# Reshaping a nanobody against a nuclear pore complex subunit

The surface this nanobody covers is a patchwork of loops, helices and a little strand, where acidic side chains lie beside aromatic and methionine residues. It belongs to a Bacteroidia protein annotated as a nuclear pore complex subunit, and the sequence here may be just one domain.

Target sequence: MKDLYIDNTPSTPEINFKSSGHLSIKGKSLPEDPKKFYGPIFKWADNICAKEVELDIKLEYVNTSSSKRIIEFIKSLDNNRKIKKINLNWFYEADDPDMLEFGEMIQHSLRRTKSSYIEYEDSTE

Starting nanobody: QVQLQESGGGSVQAGGSLKLSCAASGRTSNIITMGWFRQAPGQDREFVATIGPLGTTQYADSVKGRFTISRDNAKNTGYLQMNSLKPEDTAVYYCAASEMYGKARESRFGYWGQGTQVTVSS

This is the structural model for those sequences.
């Protein structure tokens, strides 16, 4: 299977999914049509061959409709029996407790994914 | 599409307490964060407190330990309990709501109430 890369825009995140199982979603998630934007990552994940997945999520802003797609994606990995080990690395800024709360809310719905909450230094807004 | 209405403002002596309420109406299902900001005459509007959908709170340093933000998601209502009030707390208090996760900057709040006056006399 091939890697999936989607470059970021001011309103959509970078997607960088490697066949090795290292997956990242970084930036701002404010798409007008989240189903259309996120559709490719679900399709890519249906064919994942990696036995171990490390998912890095580093999102500065997430609107409500995007949050639903992100939750569904992480849950799809959590439910995928082909994956033996899943780590979620949830990045948040120190002065953004809402983003931390969002990551914690997602973990509440997961059965076997291990989550780490990683505080990072300032974004230069 | 979302309307916010503050209540509970008024005048109180220093050391006193007030409880502000913010009722949200309209299409409230997309609200993620509720918050309070305040503006004293001749000053910029400043952050006071925010609360997320699961109850995570953030406070300005000037109000920590004295103010408590809460929300009732079933009633779509936020509250600000203000204790040990000081004259420097005198301001118009604004309720705000955001439809996104992110830093609680003023610019990320898309919905605002009309404001309620709080006056603290010495």
């Amino acid at each position: 299977m091939k890697d999936l890369y989607i470059d970021n825009t001011p309103s959509t995140p970078e997607i960088n999914f490697k066949s090795s199982g290292h997956l990242s979603i970084k930036g701002k998630s404010l798409p007008e049509d989240p189903k259309k934007f996120y559709g490719p990552i679900f399709k890519w994940a249906d064919n994942i061959c990696a036995k171990e997945v490390e998912l890095d999520i580093k999102l500065e802003y997430v609107n409500t409709s995007s949050s639903k797609r992100i939750i569904e994606f992480i849950k799809s990995l959590d439910n995928n029996r082909k994956i033996k080990k899943i780590n979620l690395n949830w990045f948040y800024e120190a002065d953004d407790p809402d983003m931390l709360e969002f990551g914690e809310m997602i973990q509440h719905s997961l059965r076997r994914t291990k989550s780490s909450y990683i505080e990072y230094e300032d974004s230069t807004e | 599409q979302v309307q916010l209405q503050e209540s509970g403002g008024g005048s109180v002596q220093a050391g006193g307490s007030l409880k502000l309420s913010c009722a949200a109406s309209g299409r409230t299902s997309n609200i993620i964060t509720m918050g309070w900001f305040r503006q004293a005459p001749g000053q910029d509007r400043e952050f006071v407190a925010t609360i997320g959908p699961l109850g995570t709170t953030q406070y300005a340093d000037s109000v920590k330990g004295r103010f408590t933000i809460s929300r009732d998601n079933a009633k779509n209502t936020g509250y600000l309990q203000m204790n040990s009030l000081k004259p420097e707390d005198t301001a118009v208090y604004y309720c705000a709501a955001s439809e996104m996760y992110g830093k609680a900057r003023e610019s990320r709040f898309g919905y605002w109430g009309q404001g309620t006056q709080v006056t603290v006399s010495s």

All structures and binding outcomes here are computed, not measured. Numbering runs sequentially along each chain and follows no antibody scheme. Every mutation falls in the nanobody's binding loops, CDR1, CDR2 and CDR3, and residues are the binder's unless marked as the target's. Each variant is built on the best design so far, the current lead, and compared with it.

## 1. Position 54

If we make p.Leu54Ser, do we lose affinity? Yes, predicted affinity falls, and the starting design remains the current lead.

Leu54 in CDR2 rests against target Glu101 and Met105, both on a helix. With serine there, the nanobody cannot be placed reliably. Serine is short and polar, so it probably fails to cover the nonpolar surface that leucine reaches.

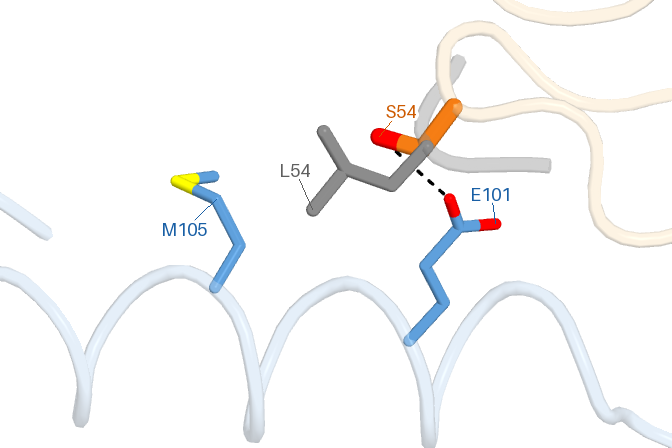
The p.Leu54Ser site beside target Glu101 and Met105, with the old side chain gray, the new one orange and target residues blue. The close-ups each come from a single predicted structure, whose polar contacts are dashed; the text follows the consensus of the predictions, so the two can differ.

## 2. Positions 32, 99, 100 and 108

Is the nanobody a worse binder after p.Ile32Gln + p.Glu99Gln + p.Met100Phe + p.Arg108Lys? Yes, it is predicted to bind far worse, and the variant is dropped.

In the current lead, Ile32 touches target Thr64, and Glu99 pairs backbone to backbone with that threonine. Met100 lies against target Leu30, Tyr61 and Asn63, while Arg108 leans on the same tyrosine. The variant has no dependable modelled arrangement, and the loss cannot be assigned to any one mutation.

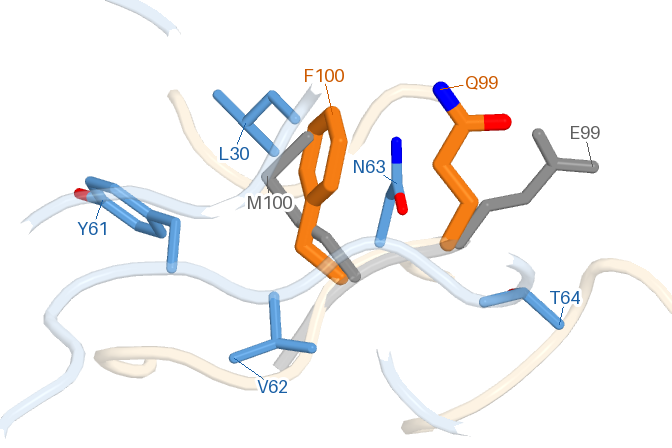
The p.Met100Phe and p.Glu99Gln sites with target Leu30, Tyr61, Val62, Asn63 and Thr64.

## 3. Position 102

Is p.Gly102Phe favorable or unfavorable for binding? Strongly unfavorable in the prediction, so glycine stays.

Gly102 in CDR3 only grazes target Glu60, Tyr61, Asp96, Asp98 and Met99. That might look like a cavity waiting to be filled, but phenylalanine leaves the complex uncertain. There may be no room for the ring, or the loop may need a backbone shape that glycine adopts most easily.

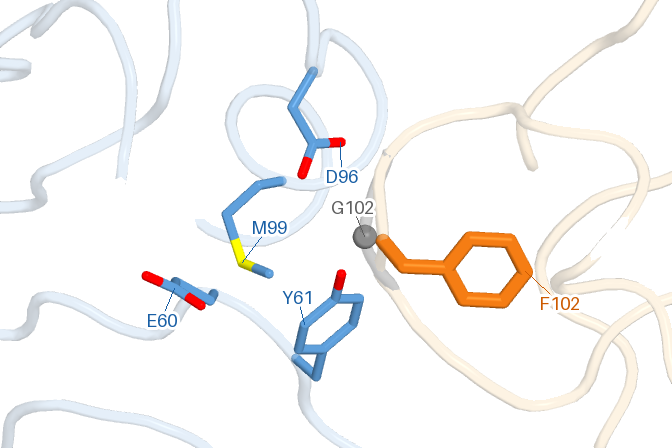
The p.Gly102Phe site among target Glu60, Tyr61, Asp96 and Met99.

## 4. Position 108

Could p.Arg108Lys on its own boost binding? Yes, binding is predicted to improve, and this variant becomes the current lead.

Arg108 in CDR3 lies against target Tyr61. Lysine keeps that contact and adds a salt bridge to target Asp98. Both side chains are positive, so the gain probably comes from where the charge sits in this version of the loop.

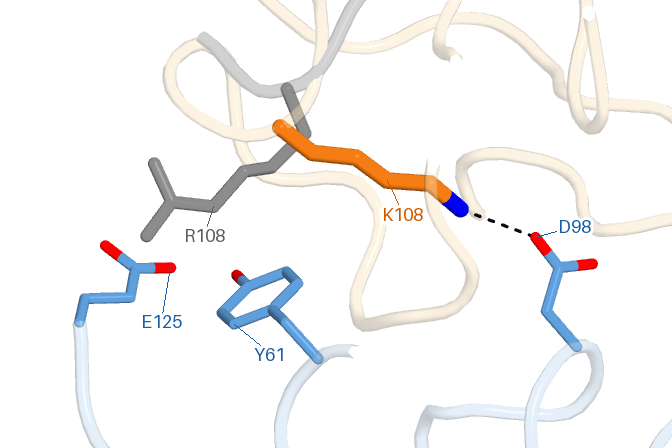
The p.Arg108Lys site with target Tyr61, Asp98 and Glu125.

## 5. Positions 30, 32, 99 and 103

Which word fits binding after p.Asn30Ser + p.Ile32Tyr + p.Glu99Thr + p.Lys103Tyr, stronger or weaker? Weaker, by a large computed margin, and none of these is kept.

Asn30, Ile32 and Glu99 all meet target Thr64. Lys103 lies among target Glu93, Asp95 and Asp96, forming a salt bridge with that Asp95. Tyrosine cannot supply the positive charge, which is one plausible cost, but no trustworthy complex emerges to help separate the effects.

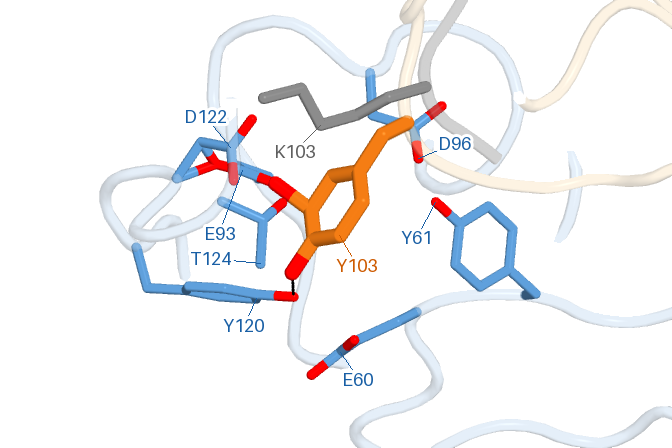
The p.Lys103Tyr site with nearby target residues including Glu60, Tyr61, Glu93 and Asp96.

## 6. Positions 52, 54, 55 and 108

Does p.Gly52Pro + p.Leu54Phe + p.Gly55His + p.Lys108Arg weaken or strengthen binding? It greatly weakens predicted binding, so the current lead stands.

CDR2 actually gains contact. Pro52 presses on target Asp98, which glycine only brushed. Phe54 keeps leucine's contact with target Glu101, adds a backbone hydrogen bond to it and reaches target Met105, while His55 stays marginal.

Arg108 still touches target Tyr61 but lacks the bridge to target Asp98. Elsewhere, Arg105 gains a salt bridge to target Glu60, and Asn30 loses its packing against target Thr64. The missing bridge may matter, but these contacts do not explain so large a drop.

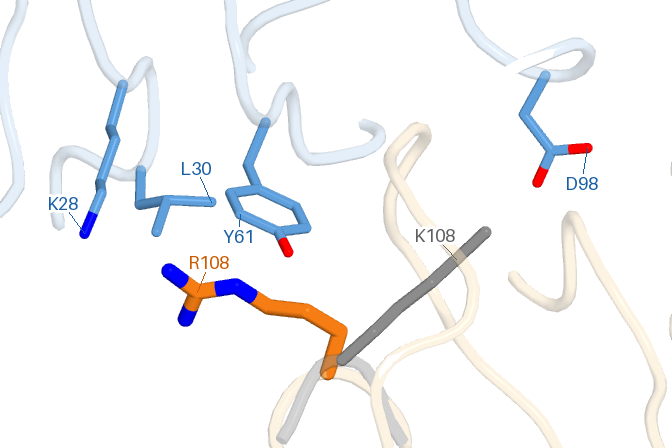
The p.Lys108Arg site with target Lys28, Leu30, Tyr61 and Asp98.

## 7. Positions 52, 100, 105 and 108

If we make p.Gly52Ala + p.Met100Ala + p.Arg105Lys + p.Lys108Arg, do we lose affinity? No, we are predicted to gain it, and all four mutations pass into the current lead.

Ala52, like glycine, only skims target Asp98 and Glu101. Ala100 gives up target Leu30 but holds target Tyr61 and Asn63. Position 105 goes from faint contact to nothing consistent. This time Arg108 keeps the salt bridge to target Asp98 and leaves target Tyr61, so either basic residue can make that bridge.

Also lost are Asn30's packing against target Thr64 and the hydrogen bonds linking Gln58 and Lys103 to target Asp95 and Asp96, respectively. The contacts leave the improvement unexplained.

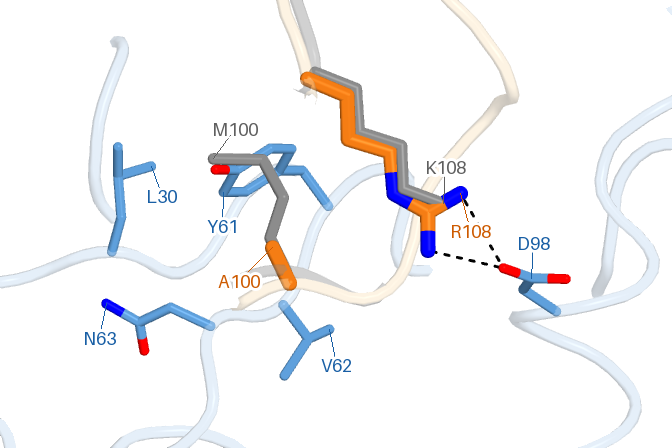
The p.Met100Ala and p.Lys108Arg sites with target Leu30, Tyr61, Asn63 and Asp98.

## 8. Positions 30, 103 and 108

Does p.Asn30Thr + p.Lys103Asn + p.Arg108Lys give a worse binder than the current lead? Yes, a much worse one by prediction, and it is set aside.

Thr30 loses the backbone hydrogen bond to target Thr64. The short, neutral Asn103 loses lysine's salt bridges to target Glu93 and Asp95. Lys108 keeps the bridge to target Asp98 and regains target Tyr61, making it a less likely cause. New contacts from Ala52 and Gly102 to target Asp98, and from Tyr101 to target Ser67, do not compensate. The charge at 103 is a reasonable suspect, though it is not tested alone.

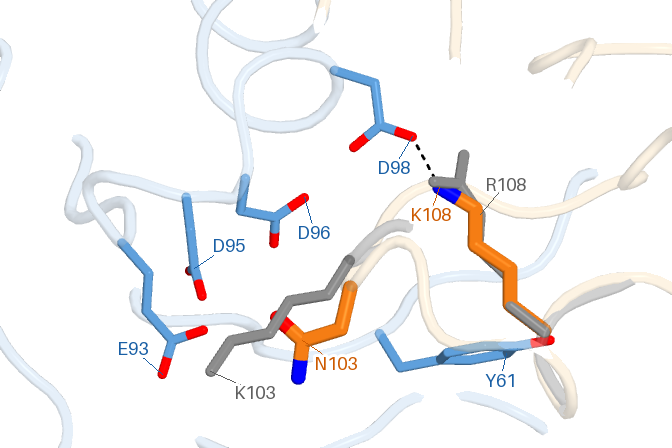
The p.Lys103Asn and p.Arg108Lys sites with target Tyr61, Glu93, Asp95, Asp96 and Asp98.

## 9. Position 102

Is p.Gly102Lys favorable or unfavorable? It is computed to be highly unfavorable for binding, and the current lead is unchanged.

Gly102 sits near target Glu60, Asp96, Asp98 and Met99, an acidic setting that might seem to invite lysine. Yet no convincing complex results. Since an aromatic and a positive side chain both fare badly, space or backbone shape probably matters more here than charge.

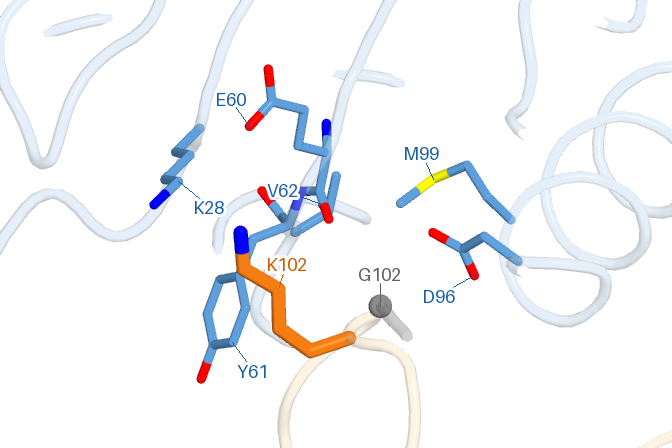
The p.Gly102Lys variant laid onto the earlier design's pose, near target Glu60, Tyr61, Asp96 and Met99.

## 10. Positions 30, 56, 102 and 103

Could p.Asn30Phe + p.Thr56Val + p.Gly102Thr + p.Lys103Met tighten binding? No, it is expected to reduce binding sharply, and the variant is discarded.

Its placement is unresolved, so we can reason only from the old contacts. Asn30 makes a backbone hydrogen bond to target Thr64. Thr56 touches target Pro97 and hydrogen-bonds to target Glu101, and valine lacks its hydroxyl. Methionine cannot replace Lys103's salt bridges, and the sensitive Gly102 acquires a branched side chain. Any of these could contribute.

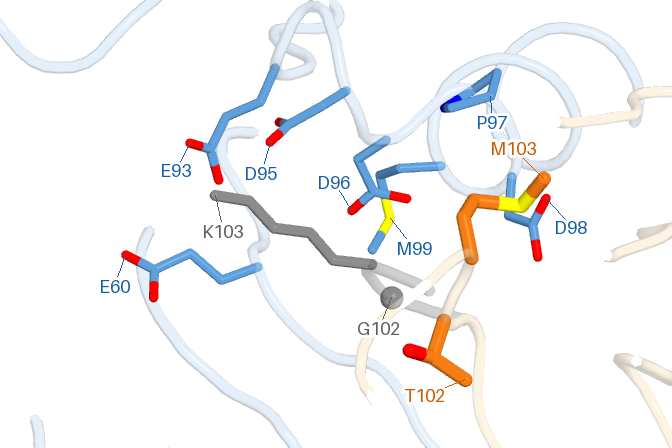
The p.Lys103Met and p.Gly102Thr sites laid onto the earlier design's pose, near target Glu93, Asp95, Asp96 and Asp98.

## 11. Positions 33, 54 and 100

Is binding stronger or weaker with p.Thr33Pro + p.Leu54Phe + p.Ala100Pro? Far weaker as modelled, so we keep the current lead.

Thr33 hydrogen-bonds to target Asp98, Leu54 covers target Glu101 and Met105, and Ala100 meets target Tyr61 and Asn63. The new complex is too uncertain to read. Proline restricts the backbone and removes its amide hydrogen, so distortion of CDR1 or CDR3 is plausible, although Phe54 may share the blame.

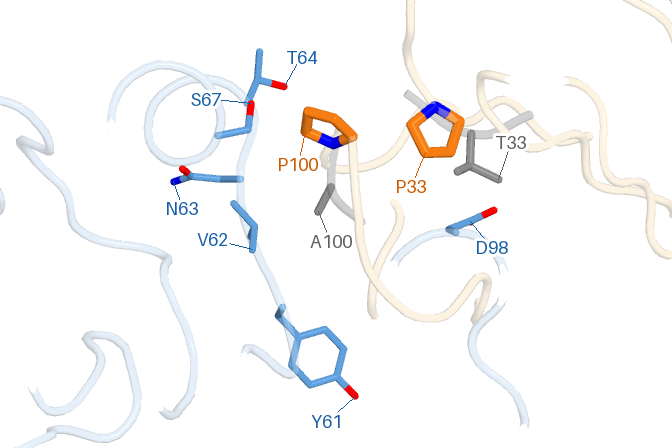
The p.Ala100Pro and p.Thr33Pro sites with target Tyr61 through Thr64, Ser67 and Asp98.

## 12. Positions 33, 52, 100 and 105

Does p.Thr33Val + p.Ala52Leu + p.Ala100Met + p.Lys105Arg weaken or strengthen binding? It weakens computed binding severely and is not carried forward.

No clear binding geometry appears. Met100 and Arg105 were present in earlier leads, which turns suspicion toward the other mutations. Valine removes the Thr33 hydroxyl that bonds to target Asp98, and leucine adds bulk where Ala52 lies close to target Asp98 and Glu101. Neither effect is isolated.

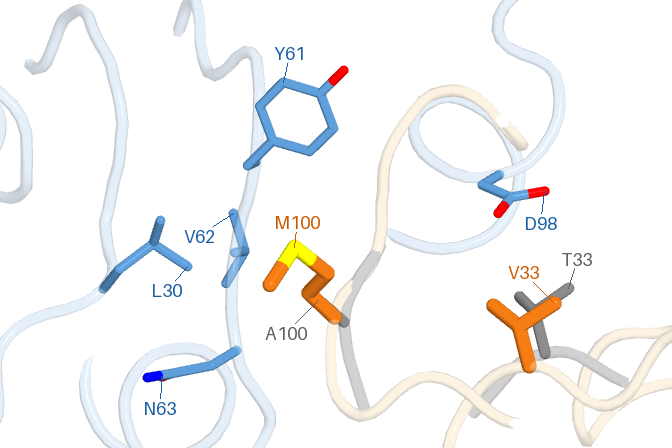
The p.Ala100Met and p.Thr33Val sites with target Leu30, Tyr61, Asn63 and Asp98.

## 13. Positions 56, 58, 99 and 101

Do we lose affinity with p.Thr56Val + p.Gln58Phe + p.Glu99Lys + p.Tyr101Leu? Yes, predicted affinity falls steeply, and the current lead holds.

Thr56 and Gln58 both touch target Pro97, and Thr56 also bonds to target Glu101. Glu99 and Tyr101 pair their backbones with target Thr64 and Val62, respectively, and the tyrosine nestles against target Asp98, Met99 and Phe102. Leucine may cover that patch poorly, and valine again removes a hydroxyl, but without a reliable structure these remain inferences.

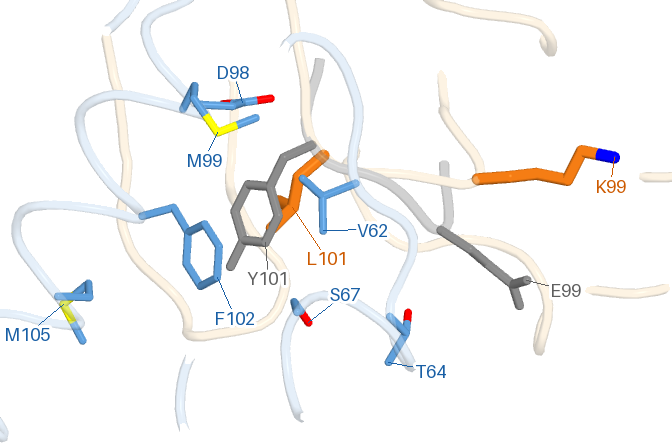
The p.Tyr101Leu and p.Glu99Lys sites with target Val62, Thr64, Asp98, Met99 and Phe102.

## 14. Positions 30, 33 and 99

Is the nanobody a worse binder after p.Asn30Asp + p.Thr33Ala + p.Glu99Asn? No, it is predicted to bind better, and it becomes the current lead.

Asp30 and Asn99 preserve the hydrogen bonds to target Thr64, showing how backbone contacts can survive a change of side chain. Ala33 gives up threonine's hydrogen bond to target Asp98, but Gln58 now bonds to that aspartate, and Ala52 and Arg108 settle against it. A smaller residue at 33 may let these neighbors close in, though the credit belongs to the set.

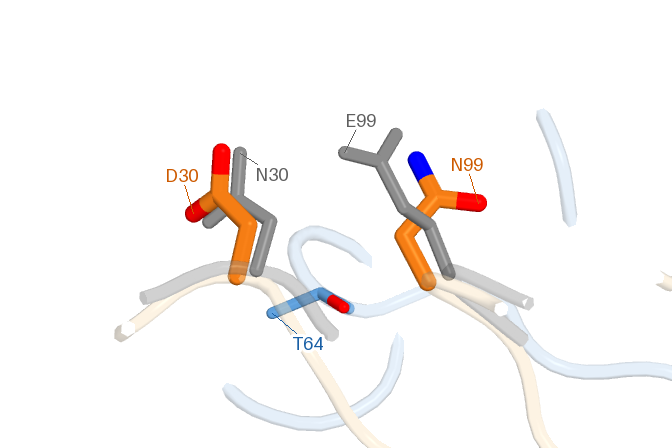
The p.Glu99Asn and p.Asn30Asp sites beside target Thr64.

## 15. Position 55

Is p.Gly55Lys favorable or unfavorable for binding? Neither; the prediction looks neutral, and glycine is retained.

Gly55 in CDR2 makes a backbone hydrogen bond to target Glu101. Lysine merely brushes that glutamate and forms no salt bridge, while Ala52 loses its packing against target Asp98. Those lost contacts appear dispensable here, and opposite charges need not pair just because they are close.

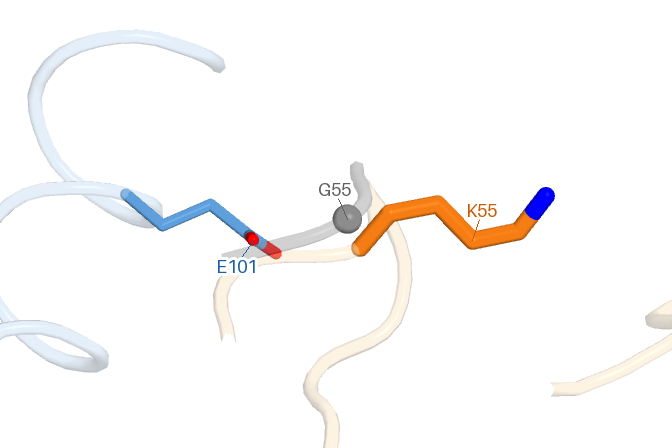
The p.Gly55Lys site beside target Glu101.

## 16. Position 29

Could p.Ser29Lys boost binding? No, predicted binding stays about level, so the mutation is not adopted.

Ser29 in CDR1 has only a glancing contact with target Thr64, and lysine finds no lasting partner. The position probably lies at the rim, where a long side chain can point into solvent.

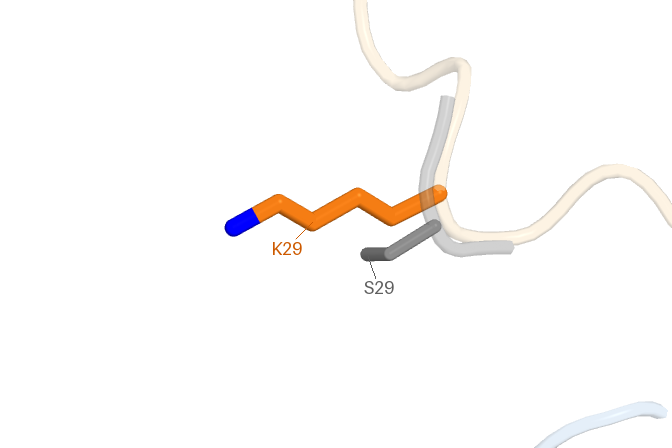
The p.Ser29Lys site, with no target residue close enough to be drawn.

## 17. Position 52

Which describes binding after p.Ala52Arg, stronger or weaker? Much weaker, according to the prediction, and alanine stays.

Ala52 sits directly against target Asp98. Arginine offers a complementary charge, yet the nanobody no longer finds a well-defined position. Crowding is the likely reason, consistent with the poor showing of the variants carrying leucine or proline here.

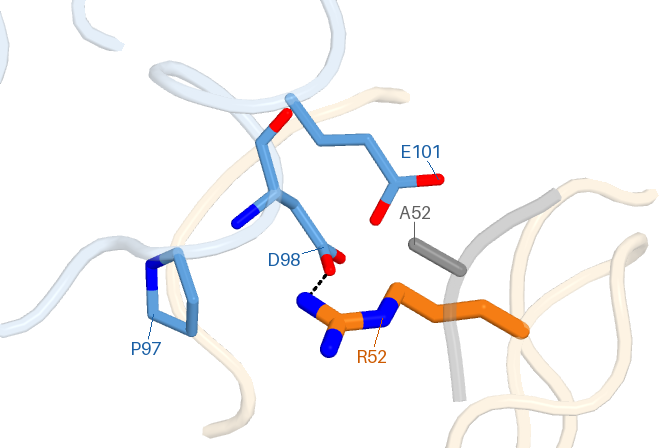
The p.Ala52Arg site with target Pro97, Asp98 and Glu101.

## What this target wants from a binder

The best design overall is variant 14, which has a confidently modelled interface and is predicted to bind far better than the start. Its net change is p.Asn30Asp + p.Thr33Ala + p.Gly52Ala + p.Glu99Asn + p.Met100Ala + p.Arg105Lys.

Final nanobody: QVQLQESGGGSVQAGGSLKLSCAASGRTSDIIAMGWFRQAPGQDREFVATIAPLGTTQYADSVKGRFTISRDNAKNTGYLQMNSLKPEDTAVYYCAASNAYGKAKESRFGYWGQGTQVTVSS

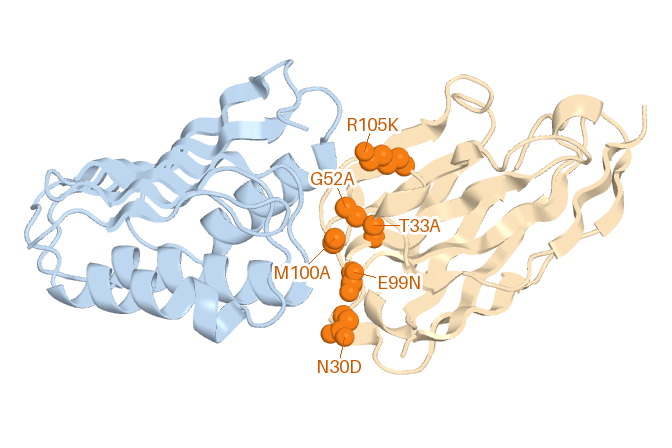
The whole final complex, with the target pale blue, the binder pale orange and side chains that differ from the start as orange spheres.

The predictions favor well-placed positive charge: Lys103 facing target Glu93 and Asp95, and a basic residue at 108 that reaches target Asp98. They also favor keeping the CDR3 backbone paired with target Thr64 and Val62 through positions 99 and 101, with Tyr101 against target Met99 and Phe102, although neither Tyr101 nor Lys103 is changed alone. In CDR1, Asp30 and Ile32 help hold target Thr64. In CDR2, the favored arrangement puts nonpolar Leu54 against target Met105, with polar Thr56 and Gln58 bonding to target Glu101 and Asp98.

Between these anchors, the predictions prefer small residues: glycine at 102 and alanine or glycine at 52, with alanine also accommodated at 33 and 100. Lysine at 29 or 55 brings no computed benefit. They argue against serine at 54 and, less directly, against neutralizing 103 or putting proline at 33, 52 or 100. Most clearly, they disfavor bulky side chains at 52 and 102, even when the charge seems to suit the target.